Researcher: What surface does this binder cover? The target is bis(5'-nucleosyl)-tetraphosphatase [asymmetrical] from a Thermoplasmata archaeon, and the binder is a 77-residue minibinder.

Target: MKPGTLPFRADAPIVPELSAGAVVVYEPSGEFLLIHLADEDRWCLPKGHVDPGESLAQAARREIVEETGIDSVDLREEIGEIAYRFYRPREGSNVLKTAIYFLAYTPTRSVRLEPIFDRHAWLAPEEALSTVTYETDRTVVARARDRVRSPRSPGRPSGPARP

Starting binder: MTKEELEEALELAQDILSFKQLPGGGEGREDIIELLEIAYSIPNYQKFFPPKESYTIPEIKAIIERLKKELEELDKQ

Predicted complex (target, then binder):
Amino acid sequence: MKPGTLPFRADAPIVPELSAGAVVVYEPSGEFLLIHLADEDRWCLPKGHVDPGESLAQAARREIVEETGIDSVDLREEIGEIAYRFYRPREGSNVLKTAIYFLAYTPTRSVRLEPIFDRHAWLAPEEALSTVTYETDRTVVARARDRVRSPRSPGRPSGPARP
Amino acid sequence: MTKEELEEALELAQDILSFKQLPGGGEGREDIIELLEIAYSIPNYQKFFPPKESYTIPEIKAIIERLKKELEELDKQ
């Protein structure tokens, strides 16, 4: 049974919303950070709205600090994008939500969570993949796992421009 | 409660649940707070939404089931 939804309304305007987040990796072990939303009983990635005037990278760094207290991150490449639509009844508009995720490395395991999160976990990539709640987030975690298994260096091209 | 009031309370509860289930976790937090403030401001709704700081997903699902049950009982009359 599917309880209430926020179905897209074809007759309503579309308002874009942009978020940025990260798969945060503990450099010494390669473990991924997941954070738990108590209200929703869900394991997720740090993520939040991009503020006016921020780049995606600035927003991702800010959200990592705000949500997890980790202020020492080496933000690397974008590794994934999640997009979805929902209707926001009180504004009378559809939202087209886009969340861009970075790979980020940190030398610390010290976490201080924003109060809406009740716990965190540092997990090996395969454990993180099976633990994260949303299927869309699972795709992002899988891409991060693949990148840390076979890291791309700037000086090691995998595909020449022409065969 | 009237059928209309029950239907409106059910829609409110279903919207709250839908925001809690958005991908990425915590996405609709401000929307949920606003919806709960509406529910708390309507005296007839407080029997389903007793004031509290937040509701878990199981709690909202239970409210939805109670509201559906009340609507079913009205339809039998």
């Amino acid at each position: 049974m599917k309880p209430g939804t926020l179905p897209f309304r074809a007759d309503a305007p579309i308002v874009p919303e942009l978020s940025a987040g990260a798969v945060v990796v503990y450099e010494p072990s390669g473990e991924f950070l997941l954070i738990h939303l108590a209200d929703e009983d869900r394991w997720c990635l740090p993520k939040g709205h991009v503020d006016p005037g921020e780049s995606l990278a600035q927003a991702a760094r800010r959200e990592i600090v705000e949500e997890t207290g980790i202020d020492s991150v080496d933000l690397r490449e974008e590794i994934g994008e999640i997009a979805y639509r929902f209707y926001r009844p009180r504004e009378g508009s559809n939202v087209l939500k886009t969340a861009i995720y970075f790979l980020a490395y940190t030398p610390t395991r010290s976490v201080r969570l924003e109060p809406i999160f009740d716990r965190h976990a540092w997990l090996a990539p395969e454990e993180a993949l099976s633990t994260v709640t949303y299927e869309t987030d699972r795709t992002v975690v899988a891409r991060a796992r693949d990148r840390v298994r076979s890291p791309r260096s700037p000086g090691r091209p995998s595909g020449p421009a022409r065969p | 409660m009237t059928k209309e009031e029950l239907e409106e309370a059910l829609e409110l509860a279903q919207d709250i649940l839908s925001f809690k289930q958005l991908p990425g976790g915590g996405e609709g937090r401000e929307d949920i707070i606003e919806l709960l403030e509406i529910a708390y401001s309507i005296p007839n709704y407080q029997k389903f939404f007793p004031p509290k700081e937040s509701y878990t997903i199981p709690e909202i699902k239970a409210i939805i089931e109670r509201l559906k049950k009340e609507l079913e009982e009205l339809d039998k009359q």

Modeller: It covers the target's N-terminal loop, a strand surface bearing Tyr84, Phe86, Lys47 and Lys97, and an acidic patch at Asp39 and Glu40. All structures and outcomes here are computed, with no experiment behind them.

Researcher: Does the Gln14→Glu/Lys20→Leu mutant gain or lose affinity against the starting design, our incumbent?

Modeller: It is predicted to lose affinity, and its placement is uncertain. In the binder's first helix, Gln14 grazes target Pro3 and Gly4, while Lys20 forms a salt bridge with target Asp39. Leucine cannot pair with an acid, which may matter, though either replacement could be responsible.

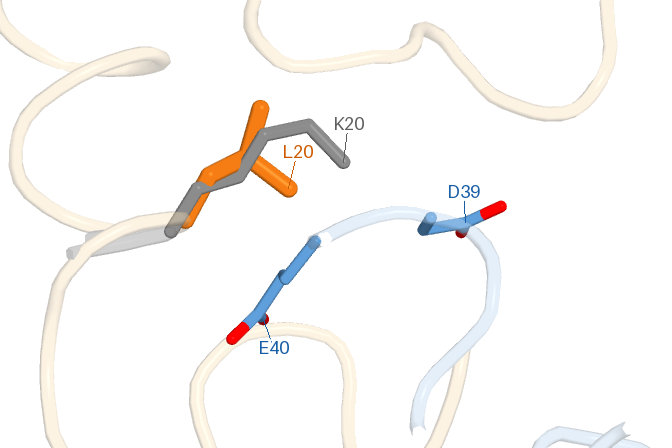
Lys20→Leu near target Asp39 and Glu40, overlaid on the earlier pose, with the old side chain gray, the new orange and target residues blue. In every panel, a dashed line is a polar contact in that particular model; the discussion ignores those that don't recur across predictions.

Researcher: Does Asp15→Gly/Ile57→Phe enhance affinity?

Modeller: No, predicted affinity is greatly diminished, with no reliable pose. Binder Asp15 only brushes the target, but glycine could loosen its helix. Ile57, in the binder's fourth helix, rests against target Glu40 and makes a backbone-to-backbone hydrogen bond with Asp39, which a bulky ring might disturb.

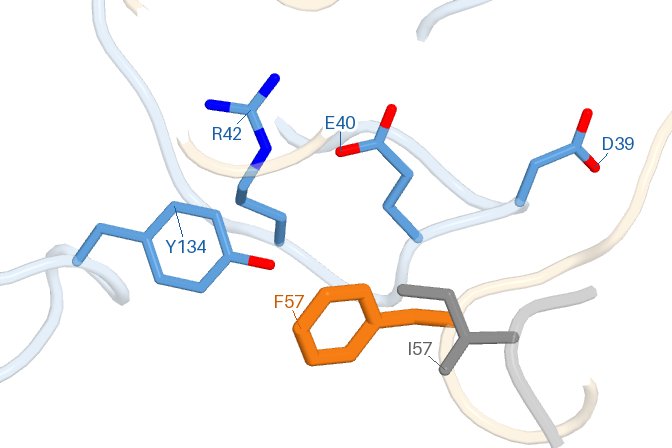
Ile57→Phe with target Asp39, Glu40, Arg42 and Tyr134.

Researcher: Imagine the incumbent with Ser18→Met/Ile64→Phe. How does it compare?

Modeller: Expected affinity is far lower, and no dependable pose emerges. Binder Ser18 hydrogen-bonds to the backbone of target Gly4 and Thr5, and methionine lacks its hydroxyl. Binder Ile64 has no lasting target contact, so phenylalanine there might act through the fold. The effects cannot be separated.

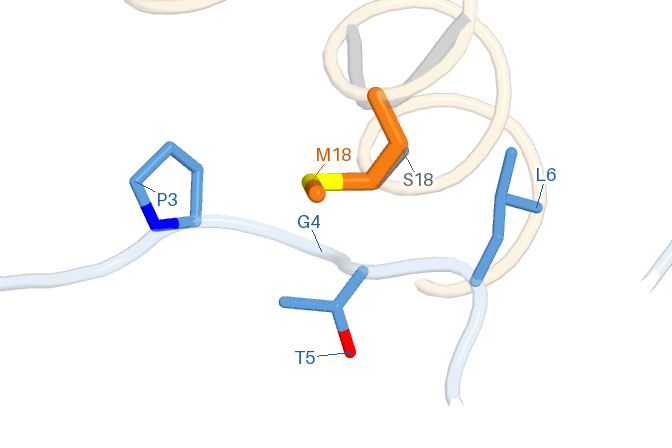
Ser18→Met, overlaid on the earlier pose, beside target Pro3 through Leu6.

Researcher: Is Ile57→Arg likely to make the binder stickier?

Modeller: No, it is predicted to be far less sticky, with no trustworthy placement. A positive charge looks attractive beside target Asp39 and Glu40, but isoleucine's contacts there are a backbone bond and close packing. I infer that its compact, branched shape suits this spot better.

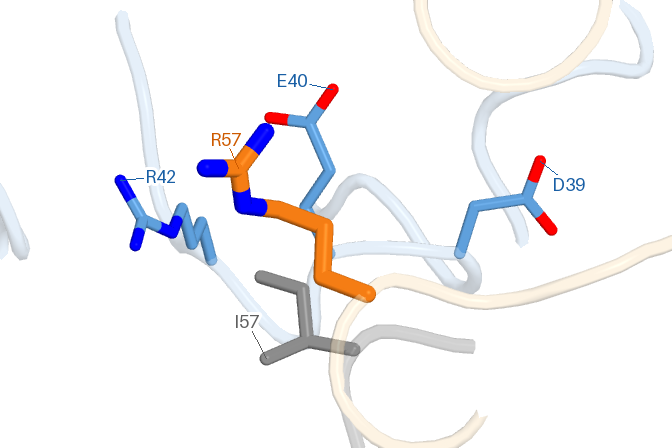
Ile57→Arg, overlaid on the earlier pose, near target Asp39, Glu40 and Arg42.

Researcher: Does binding rise after Gln14→Leu/Leu17→Met?

Modeller: No, modelled binding falls, and the pose is doubtful. Binder Gln14 only skims target Pro3 and Gly4, and Leu17, in the same helix, has no consistent target contact. These contacts don't explain the loss.

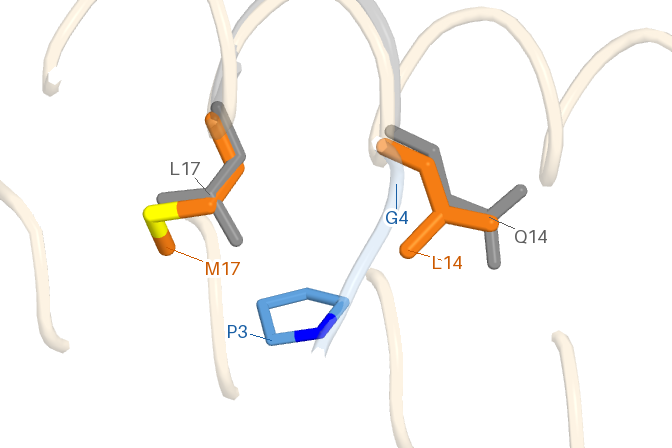
Gln14→Leu/Leu17→Met, overlaid on the earlier pose, near target Pro3 and Gly4.

Researcher: Does Glu27→Leu gain or lose affinity?

Modeller: It loses predicted affinity and cannot be placed with confidence. Glu27, in the binder's second helix, forms salt bridges with target Lys47 and Lys97, though it also sits near the like charge of target Glu17. Leucine removes that repulsion, but giving up the bridges probably costs more.

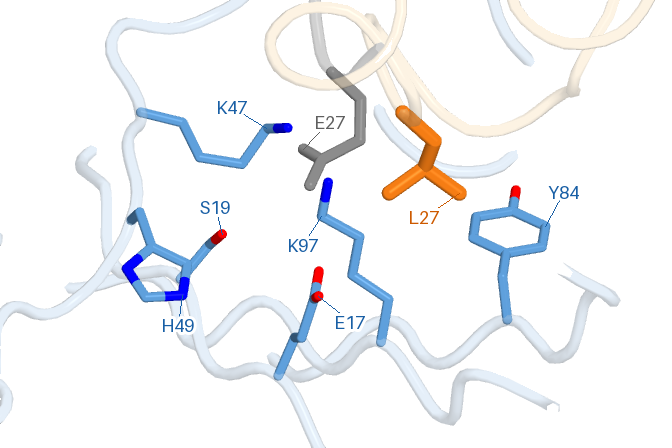
Glu27→Leu among target Glu17, Lys47, Tyr84 and Lys97.

Researcher: Does Leu22→Val/Ile64→Lys enhance affinity?

Modeller: No, computed affinity is sharply diminished, and the pose is unresolved. Leu22, in a binder loop, lies against target Phe86 while its backbone hydrogen-bonds to target Tyr134. Valine may be too short to reach the ring, or lysine at binder position 64 may unsettle the fold.

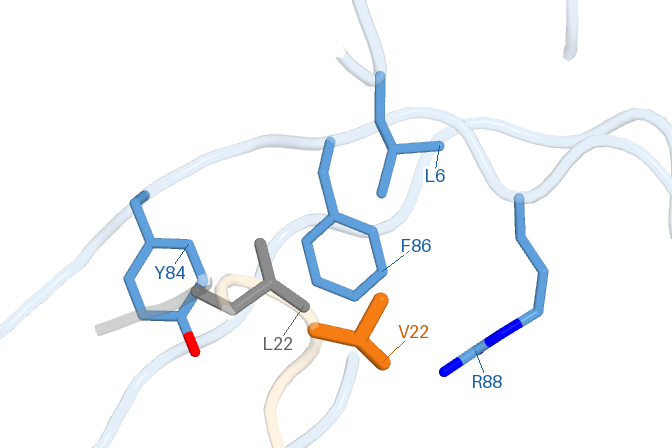
Leu22→Val, overlaid on the earlier pose, near target Leu6, Tyr84, Phe86 and Arg88.

Researcher: How would a version carrying Leu22→Ile/Ile57→Lys compare?

Modeller: Its predicted affinity is much lower, without a credible pose. Isoleucine, like valine, branches near the backbone and may fit poorly against target Phe86. Lysine puts a long cation beside target Glu40, as arginine does, so the replacement at binder position 57 could account for the loss alone.

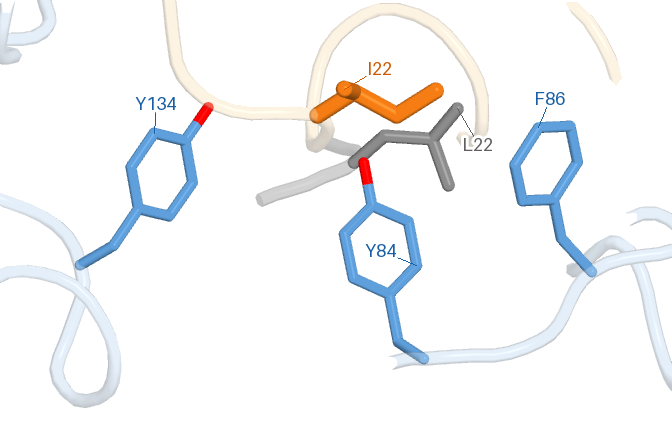
Leu22→Ile, overlaid on the earlier pose, beside target Tyr84, Phe86 and Tyr134.

Researcher: Is Glu27→Asp likely to make it stickier?

Modeller: Yes, it is predicted to be far stickier, and it becomes the incumbent. Aspartate keeps the salt bridges to target Lys47 and Lys97, adds a hydrogen bond to target Tyr84, and no longer crowds target Glu17. The shorter side chain apparently keeps the attraction while escaping the repulsion. The neighbouring binder loop also adjusts: the backbone bond to target Tyr84 passes from Pro23 to Gly24, and Gly25 gains one to target Lys47.

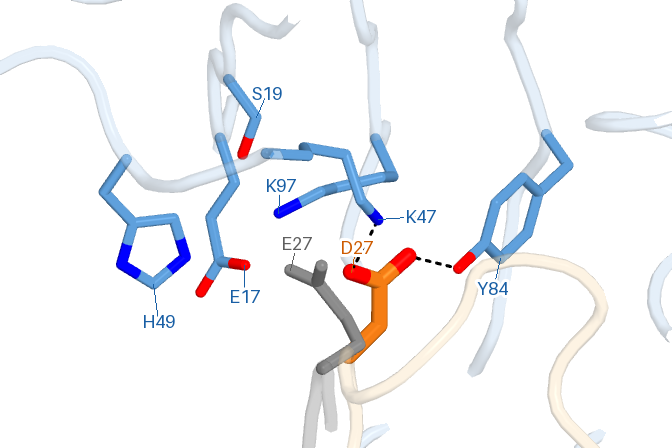
Glu27→Asp among target Glu17, Ser19, Lys47, Tyr84 and Lys97.

Researcher: Does binding rise after Ser18→Tyr/Asp27→Glu?

Modeller: No, predicted binding falls steeply, and the placement is unreliable. Restoring glutamate undoes the gain beside the target's lysines. Tyrosine may also be too large to reproduce binder Ser18's bonds to target Gly4 and Thr5, but its share is unknown.

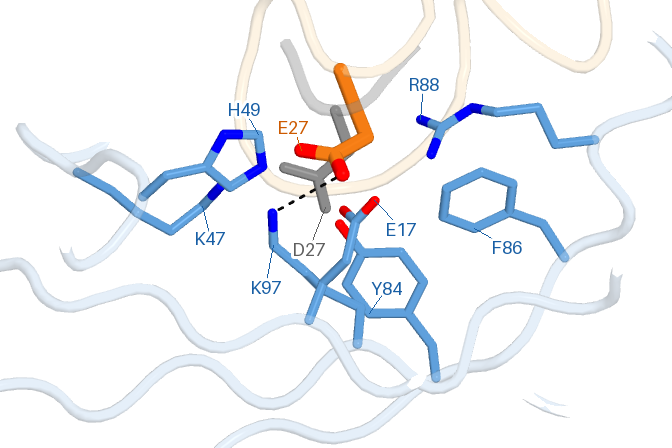
Asp27→Glu with target Glu17, Lys47, Tyr84 and Lys97.

Researcher: Does Thr56→Ser gain or lose affinity?

Modeller: Neither, to any clear degree in the prediction, so the incumbent stays. Both side chains at this binder loop position only graze target Asp39, suggesting that threonine's methyl group adds little.

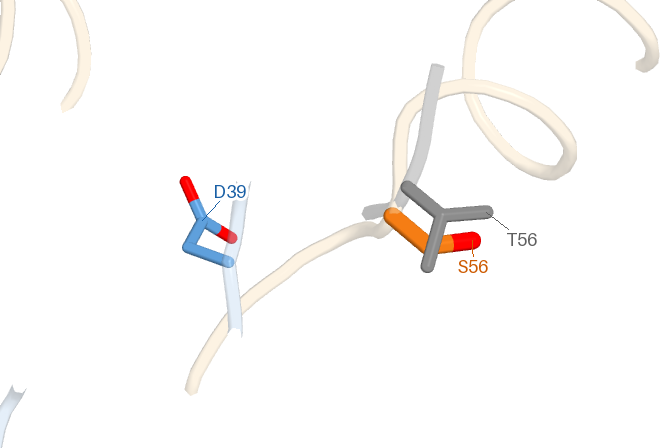
Thr56→Ser beside target Asp39.

Researcher: Does Gln14→Asn/Gly28→Tyr enhance affinity?

Modeller: Yes, predicted affinity is enhanced, and this mutant becomes the incumbent. Neither original residue holds a steady target contact in the previous design. Now binder Asn14 touches target Pro3, while Tyr28, in the second helix, leans on target Phe86 and hydrogen-bonds to target Glu17, Tyr84 and Lys97. Binder Asp27 trades its bond to target Tyr84 for one to Ser19. A ring with a polar tip suits this mixed aromatic and charged surface, although neither replacement is assessed alone.

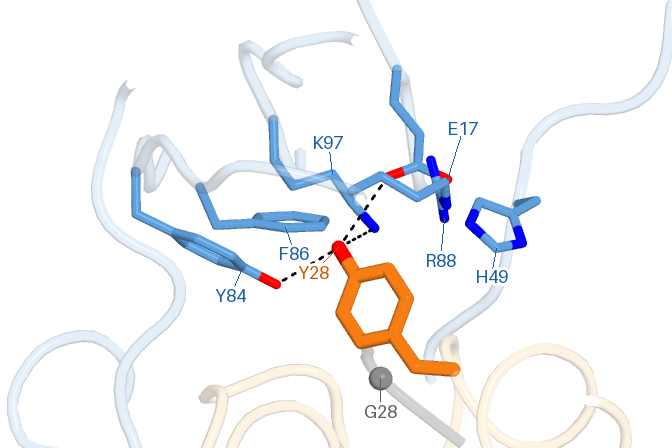
Gly28→Tyr among target Glu17, Tyr84, Phe86 and Lys97.

Researcher: Imagine changing only Ile38→Ala. How does that compare?

Modeller: Expected affinity is roughly unchanged, and the incumbent stays. Isoleucine and alanine in the binder's second helix both make only glancing contact with target Arg90, so bulk seems unimportant here.

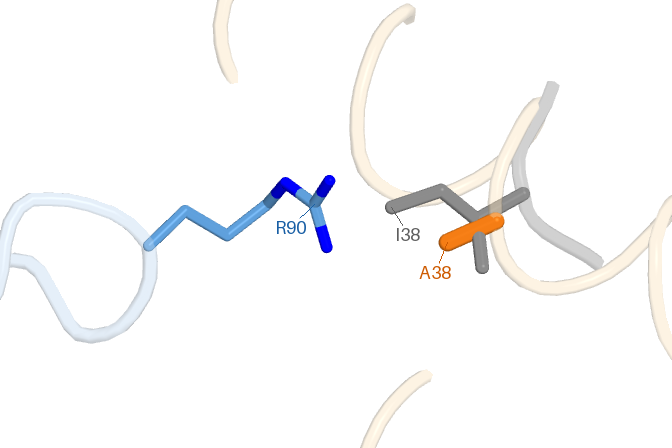
Ile38→Ala near target Arg90.

Researcher: Is Lys20→Gln/Thr56→Ser likely to be stickier?

Modeller: No, it is modelled as much less sticky. In the incumbent, binder Lys20 forms a salt bridge with target Glu40. Glutamine loses this and makes a backbone hydrogen bond with target Arg42, while Ser56 sits more loosely against target Asp39. Binder Tyr28 also loses its bonds to target Glu17 and Lys97. Since Thr56→Ser alone is neutral in the earlier design, the missing charge is the likelier cause.

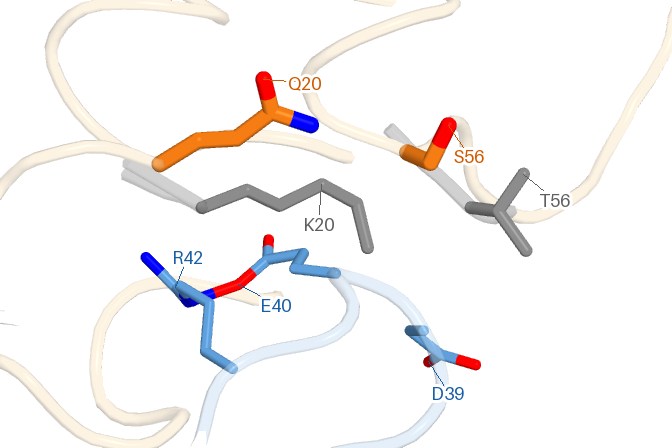
Lys20→Gln/Thr56→Ser with target Asp39, Glu40 and Arg42.

Researcher: Does binding rise after Lys20→Gln/Gln21→Asn?

Modeller: No, computed binding falls a long way. Binder Gln20 still touches target Glu40 but cannot form the salt bridge. Next door, Asn21 hydrogen-bonds to target Arg42, which Gln21 only brushes. Meanwhile, binder Asp27 loses its bond to target Ser19, and Tyr28 its bond to target Glu17. The new contacts apparently fail to compensate.

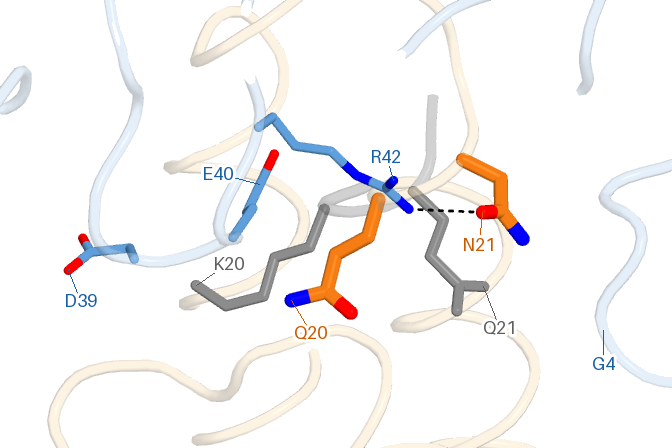
Lys20→Gln/Gln21→Asn near target Gly4, Asp39, Glu40 and Arg42.

Researcher: Does Gln21→Asn/Glu34→Lys gain or lose affinity?

Modeller: It is predicted to lose a great deal. Binder Asn21 again bonds to target Arg42. Lys34, in the second helix, meets target Arg90, bringing like charges together where Glu34 has no stable contact. The binder's bonds to target Ser19 and Glu17 disappear again. Either replacement could disturb that network.

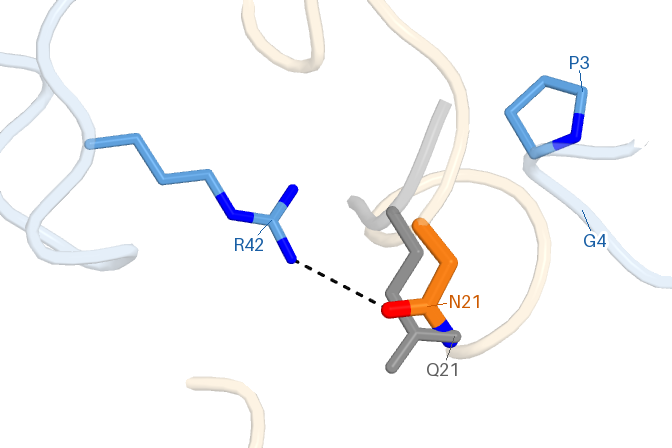
Gln21→Asn near target Pro3, Gly4 and Arg42.

Researcher: Which design is best overall?

Modeller: The one carrying Gln14→Asn/Glu27→Asp/Gly28→Tyr. Its predicted binding is far better than the start's, and its interface is modelled with confidence.

Final binder: MTKEELEEALELANDILSFKQLPGGGDYREDIIELLEIAYSIPNYQKFFPPKESYTIPEIKAIIERLKKELEELDKQ

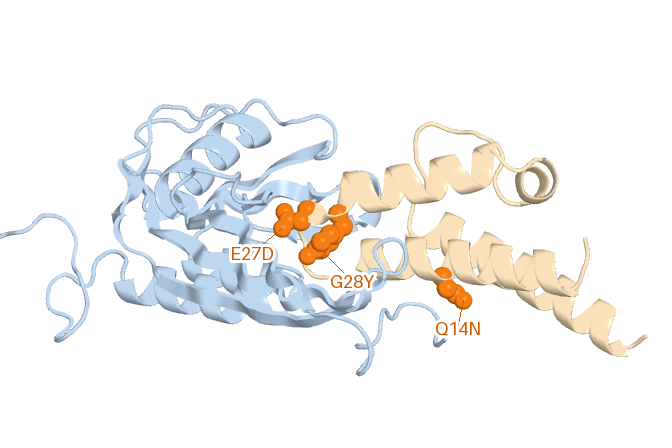
The final complex, with the target pale blue, the binder pale orange and side chains that differ from the start as orange spheres.

Researcher: What does this target want from a binder?

Modeller: The predictions favor a short acid at binder position 27, between target Lys47 and Lys97. They also favor Tyr28 against target Phe86, together with Asn14. They support keeping isoleucine at 57 and, less directly, a small hydroxyl at 18, a positive charge at 20 and leucine at 22, since replacements at those three come only in pairs. Binder Phe19, untested, adds a hydrophobic contact with target Leu6, Phe86 and Pro89. Positions 38 and 56 tolerate the smaller residues tried.

The predictions argue against a longer acid or leucine at 27 and against long cations at 57, despite the target's acids nearby. Mutants with bulk at 18, an uncharged residue at 20, valine or isoleucine at 22, or asparagine at 21 also fare poorly. A new hydrogen bond at the edge seems to offer little when the network around binder Asp27 and Tyr28 weakens.